# Interface edits in an antibody Fv against an Asp23/Gls24 family protein

The target was an Asp23/Gls24 family envelope stress response protein from Actinomycetes. The modelled site covered one face of a helix, along with neighbouring strands and loops.

Target sequence: MPEPRAQFELEVSHAHAIAEAVQKLNGVAGLDGGRYGSVNLLFPGERVSGMRRPDPRDDRHLQINVRVDISAQPDLYRLAEEIRSTARKACTELDRVDVEFSDAVDGLSAAPSKD

Starting Fv: VH: EVQLVESGGGLVQPGGSLRLSCAASGFIFEVAVMNWVRQAPGKGLEWVGEIYDEANGYTTHYAESVKGRFTISRDDSKNSLYLQMNSLKTEDTAVYYCAREDDKETGYIVRILGLDPWGQGTTVTVSS VL: DIVMTQTPLSLSVTPGQPASISCKSSQSLVNWSGYNALNWVLQKPGQSPQRLIYEASTRDSGVPDRFSGSGSGTDFTLKISRVEAEDVGVYYCMQAYYYPTFGQGTKLEIK

Folding the sequences together gives this model.
């Protein structure tokens, strides 16, 4: 019988590293916490918006909800794979990363406010 | 207007059970992390426990003093929070408050701002 | 558990004079994101608790500016620049870094 895998607990530092790395990707405008802020990864004293555990008992399975910038007309299959790869590089203990494109913005239409 | 109203308090004998309710309005209850806090007569505030939202599995956490005896639950369709108290002891005599975990989202960071608002409280007396 | 220690436990103040309450935590309350997870809560006589200050120094809406919070890490202070009759009650510090814990409370009375 193979040995049981070492226990892994997803920590706030892992979540921040994943969030920072994913947000640097071309075509990612941000992480999307949902309309009511219902998509959160919870830690003591703080939450990371736009991530969640699809199974609260499985710290190796992460869902990332992404706001995509459609102005560059990204290839969403390629972008989803790049997000999964980036997240797994930022936290090598992850077994499964689910990517949802849950919101979209047009970077060309986001004009700065006038004073 | 955000409101929290507790009910169900009363007199109960040691070893007995009691169920408290907290009715919520003025905010989206189903995404809020909810808490119970108690205050024994003439004493300070003591956190009892919390319950997360459905997206986070309705996960609960309890103070050591009540673990195994108290159960927090919620019914999002009724905007209601519950505290089931079993095997009650005289030291459980207190005013029980429900409170919402307040937060603020900035980018991908959600800052936990403490407990706000608090309900008016319901009194539980555990006495022979 | 994070232990919160308040001093003094009782304070009697002449109206118009300042008041100061200290709170110390058994560990740092600075979150990964760099904010202090410290509240000040007031319970007026016969009322439920109400939050006055969050993140150590930010006043809630409607809280008079004579209340100010300061400090970082493990040492925090609540100051009332000029105490008024309506300020009587018990003041608690509370940490929101982990599962909430409270100081013992400081009872403020008017002389």
């Amino acid at each position: 019988m193979p040995e049981p895998r070492a226990q892994f607990e997803l920590e706030v530092s892992h979540a921040h590293a994943i969030a920072e790395a994913v947000q640097k990707l071309n075509g990612v405008a941000g992480l999307d916490g949902g309309r009511y802020g219902s998509v959160n990864l919870l830690f003591p004293g703080e939450r990371v918006s736009g991530m969640r555990r699809p199974d609260p008992r499985d710290d190796r399975h992460l869902q990332i909800n992404v706001r995509v910038d459609i102005s560059a007309q990204p290839d969403l299959y390629r972008l989803a794979e790049e997000i999964r790869s980036t997240a797994r590089k930022a936290c090598t203990e992850l077994d499964r990363v689910d990517v949802e494109f849950s919101d979209a913005v047009d970077g060309l239409s986001a004009a700065p406010s006038k004073d | 207007e955000v409101q929290l109203v507790e009910s169900g308090g009363g007199l109960v004998q040691p070893g007995g059970s009691l169920r408290l309710s907290c009715a919520a309005s003025g905010f989206i209850f189903e995404v809020a992390v909810m808490n119970w806090v108690r205050q024994a007569p003439g004493k300070g505030l003591e956190w009892v426990g919390e319950i997360y939202d459905e997206a986070n599995g309705y996960t609960t956490h309890y103070a050591e003093s009540v673990k195994g005896r108290f159960t927090i639950s919620r019914d999002d369709s009724k905007n209601s929070l519950y505290l089931q108290m079993n095997s009650l002891k005289t030291e459980d005599t207190a005013v029980y408050y429900c409170a919402r975990e307040d937060d603020k989202e900035t980018g991908y960071i959600v800052r936990i701002l403490g407990l706000d608002p608090w309900g008016q409280g319901t009194t539980v007396t555990v006495s022979s | 558990d994070i232990v919160m220690t308040q001093t003094p436990l009782s304070l009697s103040v002449t109206p118009g004079q300042p008041a100061s309450i200290s709170c110390k935590s058994s560990q740092s309350l600075v979150n990964w994101s760099g904010y202090n997870a410290l509240n000040w809560v007031l319970q007026k006589p016969g009322q439920s608790p109400q939050r006055l200050i969050y993140e150590a120094s930010t006043r809630d809406s409607g809280v008079p500016d004579r209340f100010s919070g300061s400090g970082s890490g493990t040492d925090f202070t609540l100051k009332i620049s000029r105490v008024e009759a309506e300020d009587v009650g018990v003041y608690y510090c509370m940490q929101a870094y982990y599962y909430p814990t409270f100081g013992q409370g400081t009872k403020l009375e008017i002389k």

Nothing here was measured: the structures were predicted, and each effect on binding was computed from the modelled interface. Numbering runs sequentially along each chain, without an antibody scheme, and binder residues are marked VH or VL. Each step edited the best design so far, called the parent.

## Step 1: VH Tyr108Trp

In CDR-H3, VH Tyr108 hydrogen-bonded to target His16 and Glu20, lay against both as well as Ala19 and Val48, and paired backbones with Ser49. Tryptophan ranked worse. It reached Gln23, but gave up the Glu20 hydrogen bond and the close fit against His16 and Val48. The larger ring probably could not reproduce tyrosine's placement of ring and hydroxyl, and tyrosine stayed.

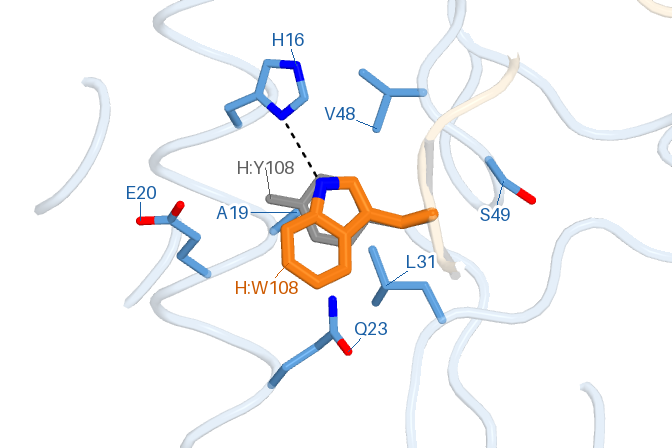
VH Tyr108Trp, with the old side chain gray, the new one orange and target residues blue, including His16, Ala19, Glu20 and Gln23. Only one of the repeated predictions is pictured each time, with dashes for its possible hydrogen bonds; only those that persist from model to model count as bonds in the text.

## Step 2: VL Tyr97Phe

VL Tyr97, in CDR-L3, shared a backbone hydrogen bond with target Gly45. Removing its hydroxyl left the ranking essentially unchanged, so the parent was kept. Phenylalanine made the same bond, suggesting that the hydroxyl added little.

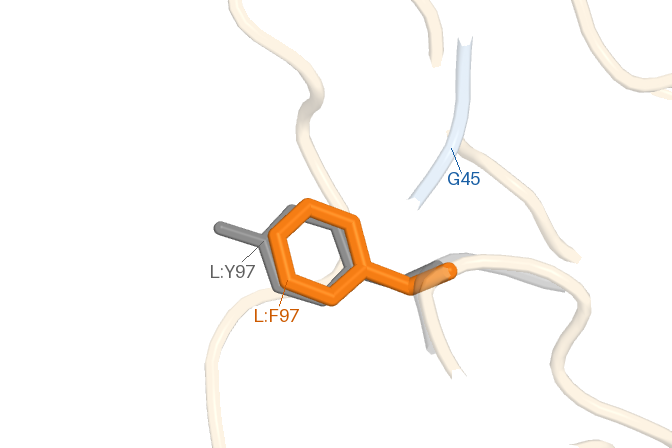
VL Tyr97Phe beside target Gly45.

## Step 3: VH Ile109Val

VH Ile109 rested against His16 on the target helix. Valine brought a large predicted gain and became the parent. It contacted target Glu46 instead, while VL Asn31 settled against Gly45 and VL Tyr97 against Pro44, although VH Val110 lost touch with Ser49. Trimming a carbon may have let the VL loops sit closer to the target loop.

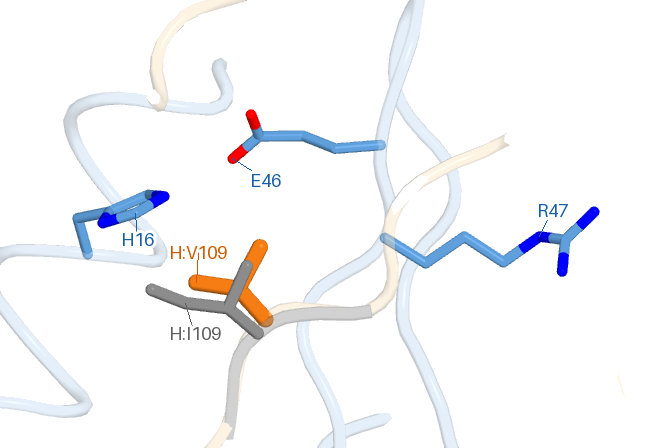
VH Ile109Val with target His16, Glu46 and Arg47.

## Step 4: VH Val110Trp

Next along CDR-H3, VH Val110 leaned on target Arg47 and hydrogen-bonded to it backbone to backbone. The edit was a predicted loss and was dropped. Tryptophan preserved those interactions and added contact with target Gly37, but the hydrogen bond from VH Glu105 to Ser49 disappeared. Its bulk may have disturbed the surrounding loop.

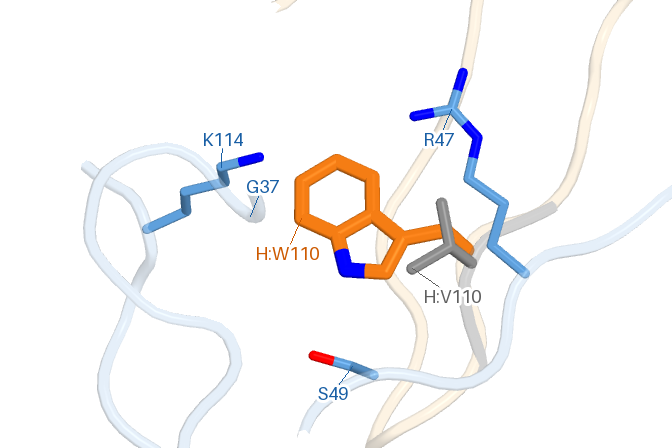
VH Val110Trp among target Gly37, Arg47, Ser49 and Lys114.

## Step 5: VL Ala96Tyr

VL Ala96, in CDR-L3, only grazed target Gly45. With tyrosine the design ranked worse, so alanine remained. The ring made the same marginal contact, which leaves the result unexplained.

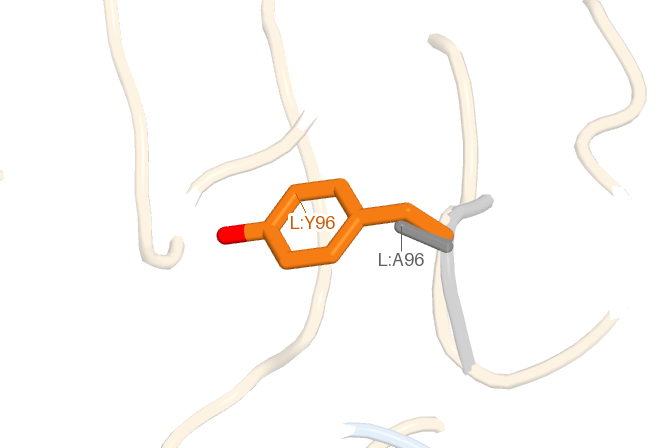
VL Ala96Tyr, with no target residue near enough to be drawn.

## Step 6: VH Glu105Gln

VH Glu105, in CDR-H3, hydrogen-bonded to Ser49 on a target strand. Glutamine ranked better and was carried forward. The hydrogen bond persisted, so the contacts alone do not account for the difference. One possibility is that removing a negative charge eased repulsion from nearby target Asp115.

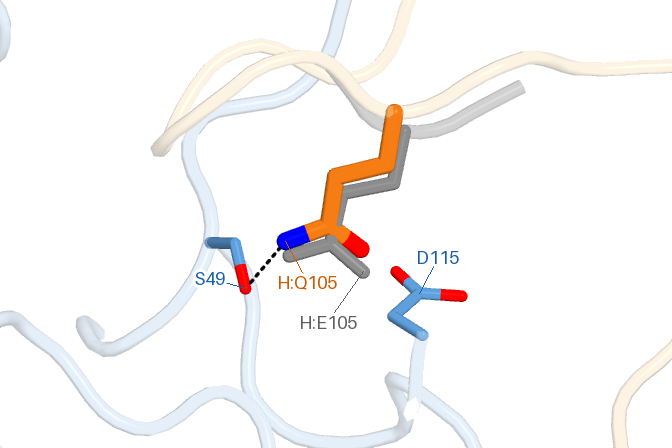
VH Glu105Gln near target Ser49 and Asp115.

## Step 7: VH Gln105Tyr

The parent now bonded to target Ser49 through VH Gln105. Putting tyrosine there caused a large predicted loss, and the edit was discarded. The ring lay against Ser49 without the hydrogen bond, and VH Tyr108 gained contact with target Val48. A rigid aromatic side chain may have been too bulky here.

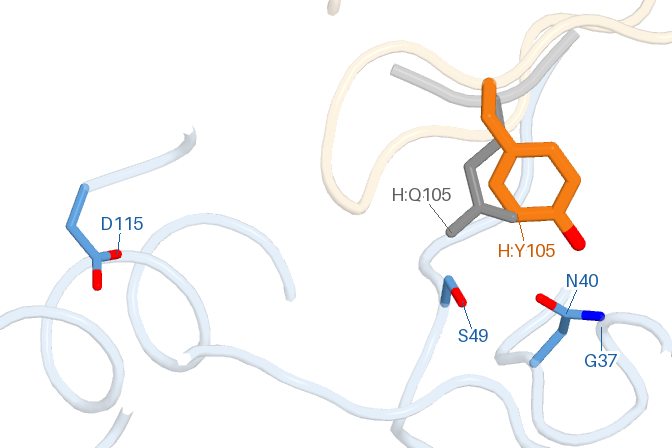
VH Gln105Tyr with target Gly37, Asn40, Ser49 and Asp115.

## Step 8: VH Gln105Leu

This edit exchanged VH Gln105, still bonded to target Ser49, for a nonpolar residue of similar size. A predicted gain made it the new parent. Leucine only brushed Ser49. VL Asn31 gained contact with target Glu46, while VH Ile112 lost a backbone hydrogen bond to Gly45. The Ser49 bond was apparently dispensable, and the variants together suggest a preference for a medium-sized, uncharged side chain.

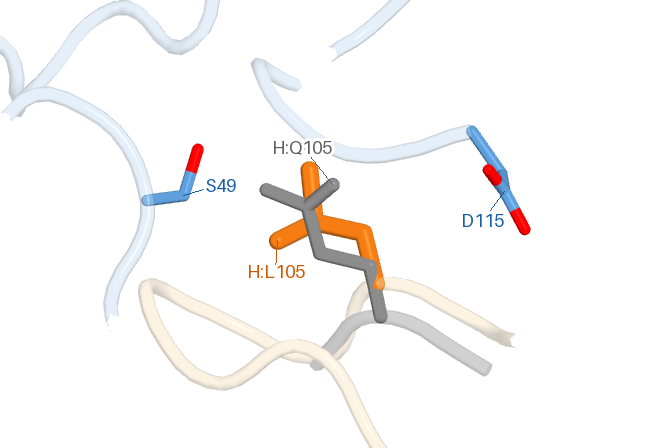
VH Gln105Leu alongside target Ser49 and Asp115.

## Step 9: VL Trp32Thr

In CDR-L1, VL Trp32 covered target Val12, Ser13 and His16 and made a backbone hydrogen bond to Glu46. Threonine ranked far worse and was not kept. It hydrogen-bonded to Glu46 but touched only Val12 on the helix. VH Tyr108 also lost its His16 hydrogen bond and Gln23 contact, and VL Asn31 no longer fitted against Gly45. The broad indole probably supported its neighbours as well as covering the helix.

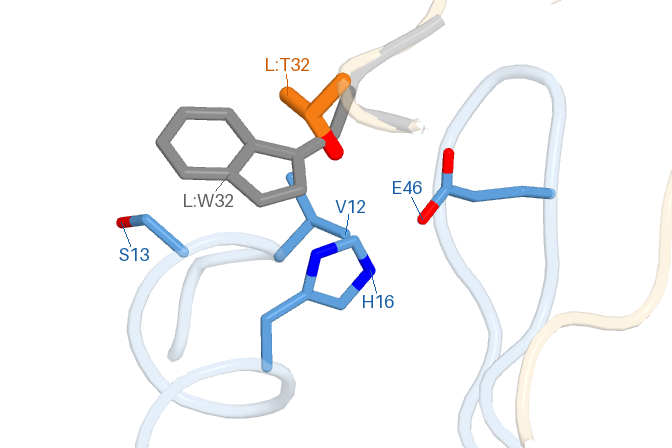
VL Trp32Thr facing target Val12, Ser13, His16 and Glu46.

## Step 10: VL Trp32Arg

The same helix-covering VL Trp32 was next replaced with a long, charged side chain. The predicted loss was large, and tryptophan stayed. Arginine reached target Val12, Ser13 and His16, but the backbone bond to Glu46 vanished, and VH Tyr108 again lost its His16 bond and Gln23 contact. Reach alone seemed a poor substitute for a flat, rigid ring.

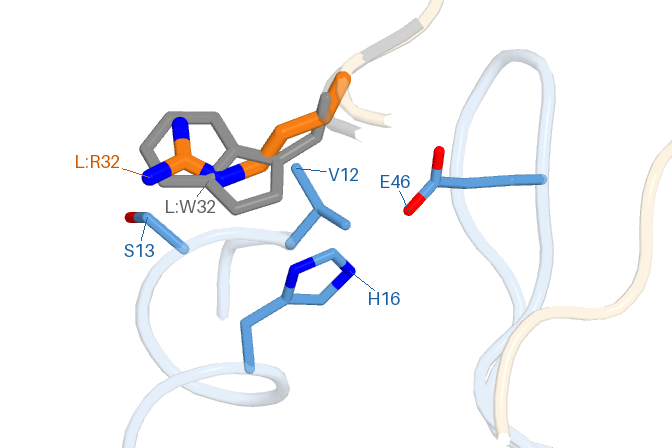
VL Trp32Arg with target Val12, Ser13, His16 and Glu46.

## Step 11: VH Val109Glu

VH Val109 sat against target Glu46. With glutamate the design ranked far worse, leaving the parent in place. The modelled complex was too uncertain for its contacts to be read. Repulsion between neighbouring carboxylates is a plausible cause, though only a guess.

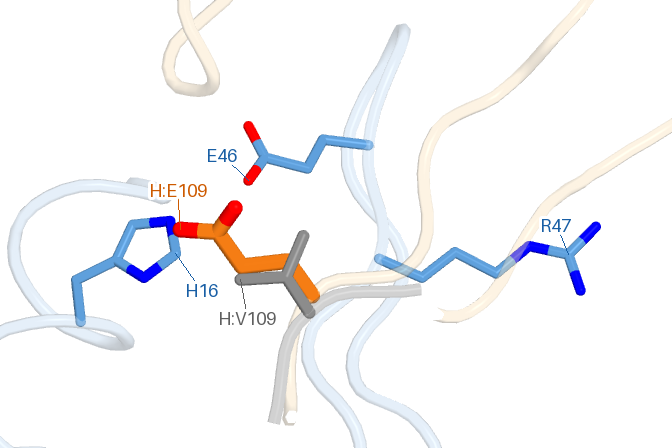
VH Val109Glu with target His16, Glu46 and Arg47.

## Step 12: VH Tyr108Thr

In this parent, VH Tyr108 spanned target His16, Ala19, Glu20 and Gln23, retaining its hydrogen bonds to His16, Glu20 and the Ser49 backbone. Threonine produced a large predicted loss and was set aside. Only the backbone pairing with Ser49 survived, presumably because the short side chain could not reach the helix.

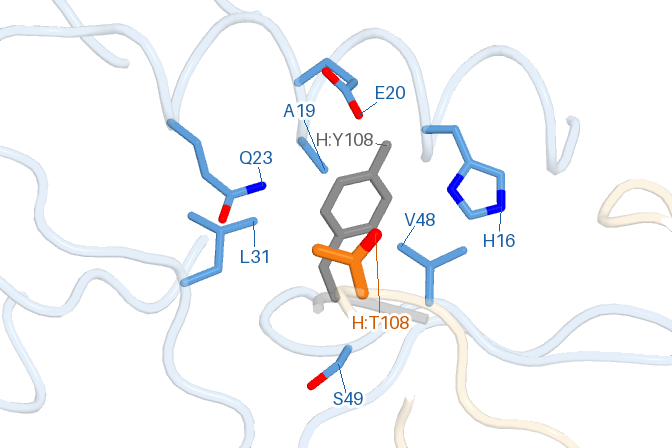
VH Tyr108Thr with target residues including His16, Ala19, Glu20, Gln23 and Ser49.

## Step 13: VL Ala37Val

VL Ala37, in CDR-L1, had no consistent contact with the target. The valine variant ranked better and took over as parent. Valine reached target Gly45, while VH Ile112 lost contact with Arg47. The extra methyl groups probably filled space beside the glycine, whose lack of a side chain allows a close approach.

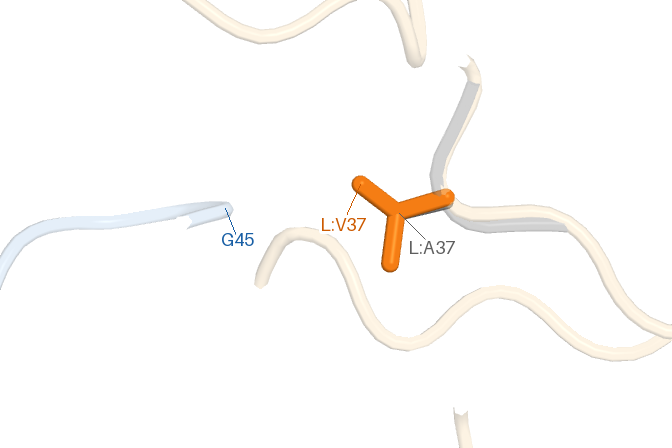
VL Ala37Val next to target Gly45.

## Step 14: VL Tyr97Leu

By now VL Tyr97 lay against target Pro44 and Gly45, with its backbone bond to Gly45 intact. Leucine ranked about level with the parent and was not adopted. It kept that bond and the Pro44 contact. Neither it nor VL Val37 fitted closely against Gly45, but VH Ile112 regained its backbone bond there. As with phenylalanine, the backbone seemed to matter more than the particular side chain.

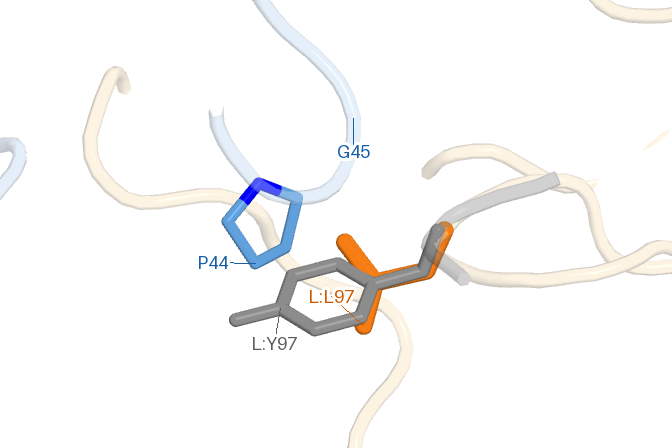
VL Tyr97Leu beside target Pro44 and Gly45.

## The resulting design and what the predictions favor

The best design was VH Glu105Leu + VH Ile109Val + VL Ala37Val. It ranked far better than the start, and its interface was predicted with confidence.

Final Fv: VH: EVQLVESGGGLVQPGGSLRLSCAASGFIFEVAVMNWVRQAPGKGLEWVGEIYDEANGYTTHYAESVKGRFTISRDDSKNSLYLQMNSLKTEDTAVYYCAREDDKLTGYVVRILGLDPWGQGTTVTVSS VL: DIVMTQTPLSLSVTPGQPASISCKSSQSLVNWSGYNVLNWVLQKPGQSPQRLIYEASTRDSGVPDRFSGSGSGTDFTLKISRVEAEDVGVYYCMQAYYYPTFGQGTKLEIK

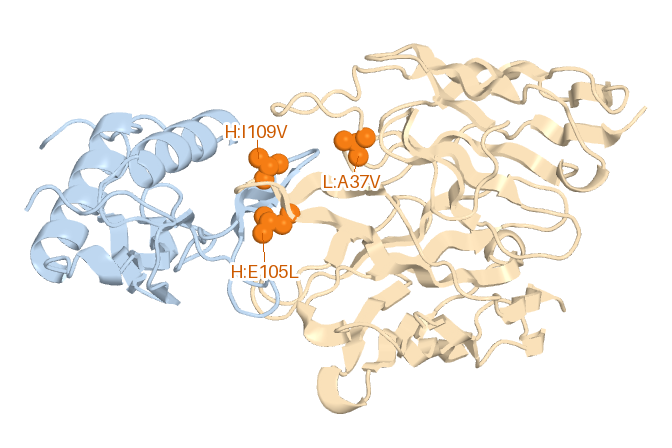
The whole final complex, with the target pale blue, the binder pale orange and the side chains that differ from the start as orange spheres.

Against the target helix, the predictions favored specific aromatics: tyrosine at VH 108, bonding to His16 and Glu20, and tryptophan at VL 32, covering Val12, Ser13 and His16. Along the adjacent strand and loop, backbone hydrogen bonds joined VH Tyr108 to target Ser49, VH Val110 to Arg47 and VL Tyr97 to Gly45. VH Glu101 also formed a salt bridge with target Arg47, though no step tested it.

Around these anchors, the predictions favored modest aliphatic side chains: valine at VH 109, VH 110 and VL 37, and leucine at VH 105. VL 97 accepted tyrosine, phenylalanine or leucine about equally. The rankings argued against replacing either aromatic on the helix, against negative charge at VH 105 or VH 109, and against bulky rings at VH 105, VH 110 or VL 96.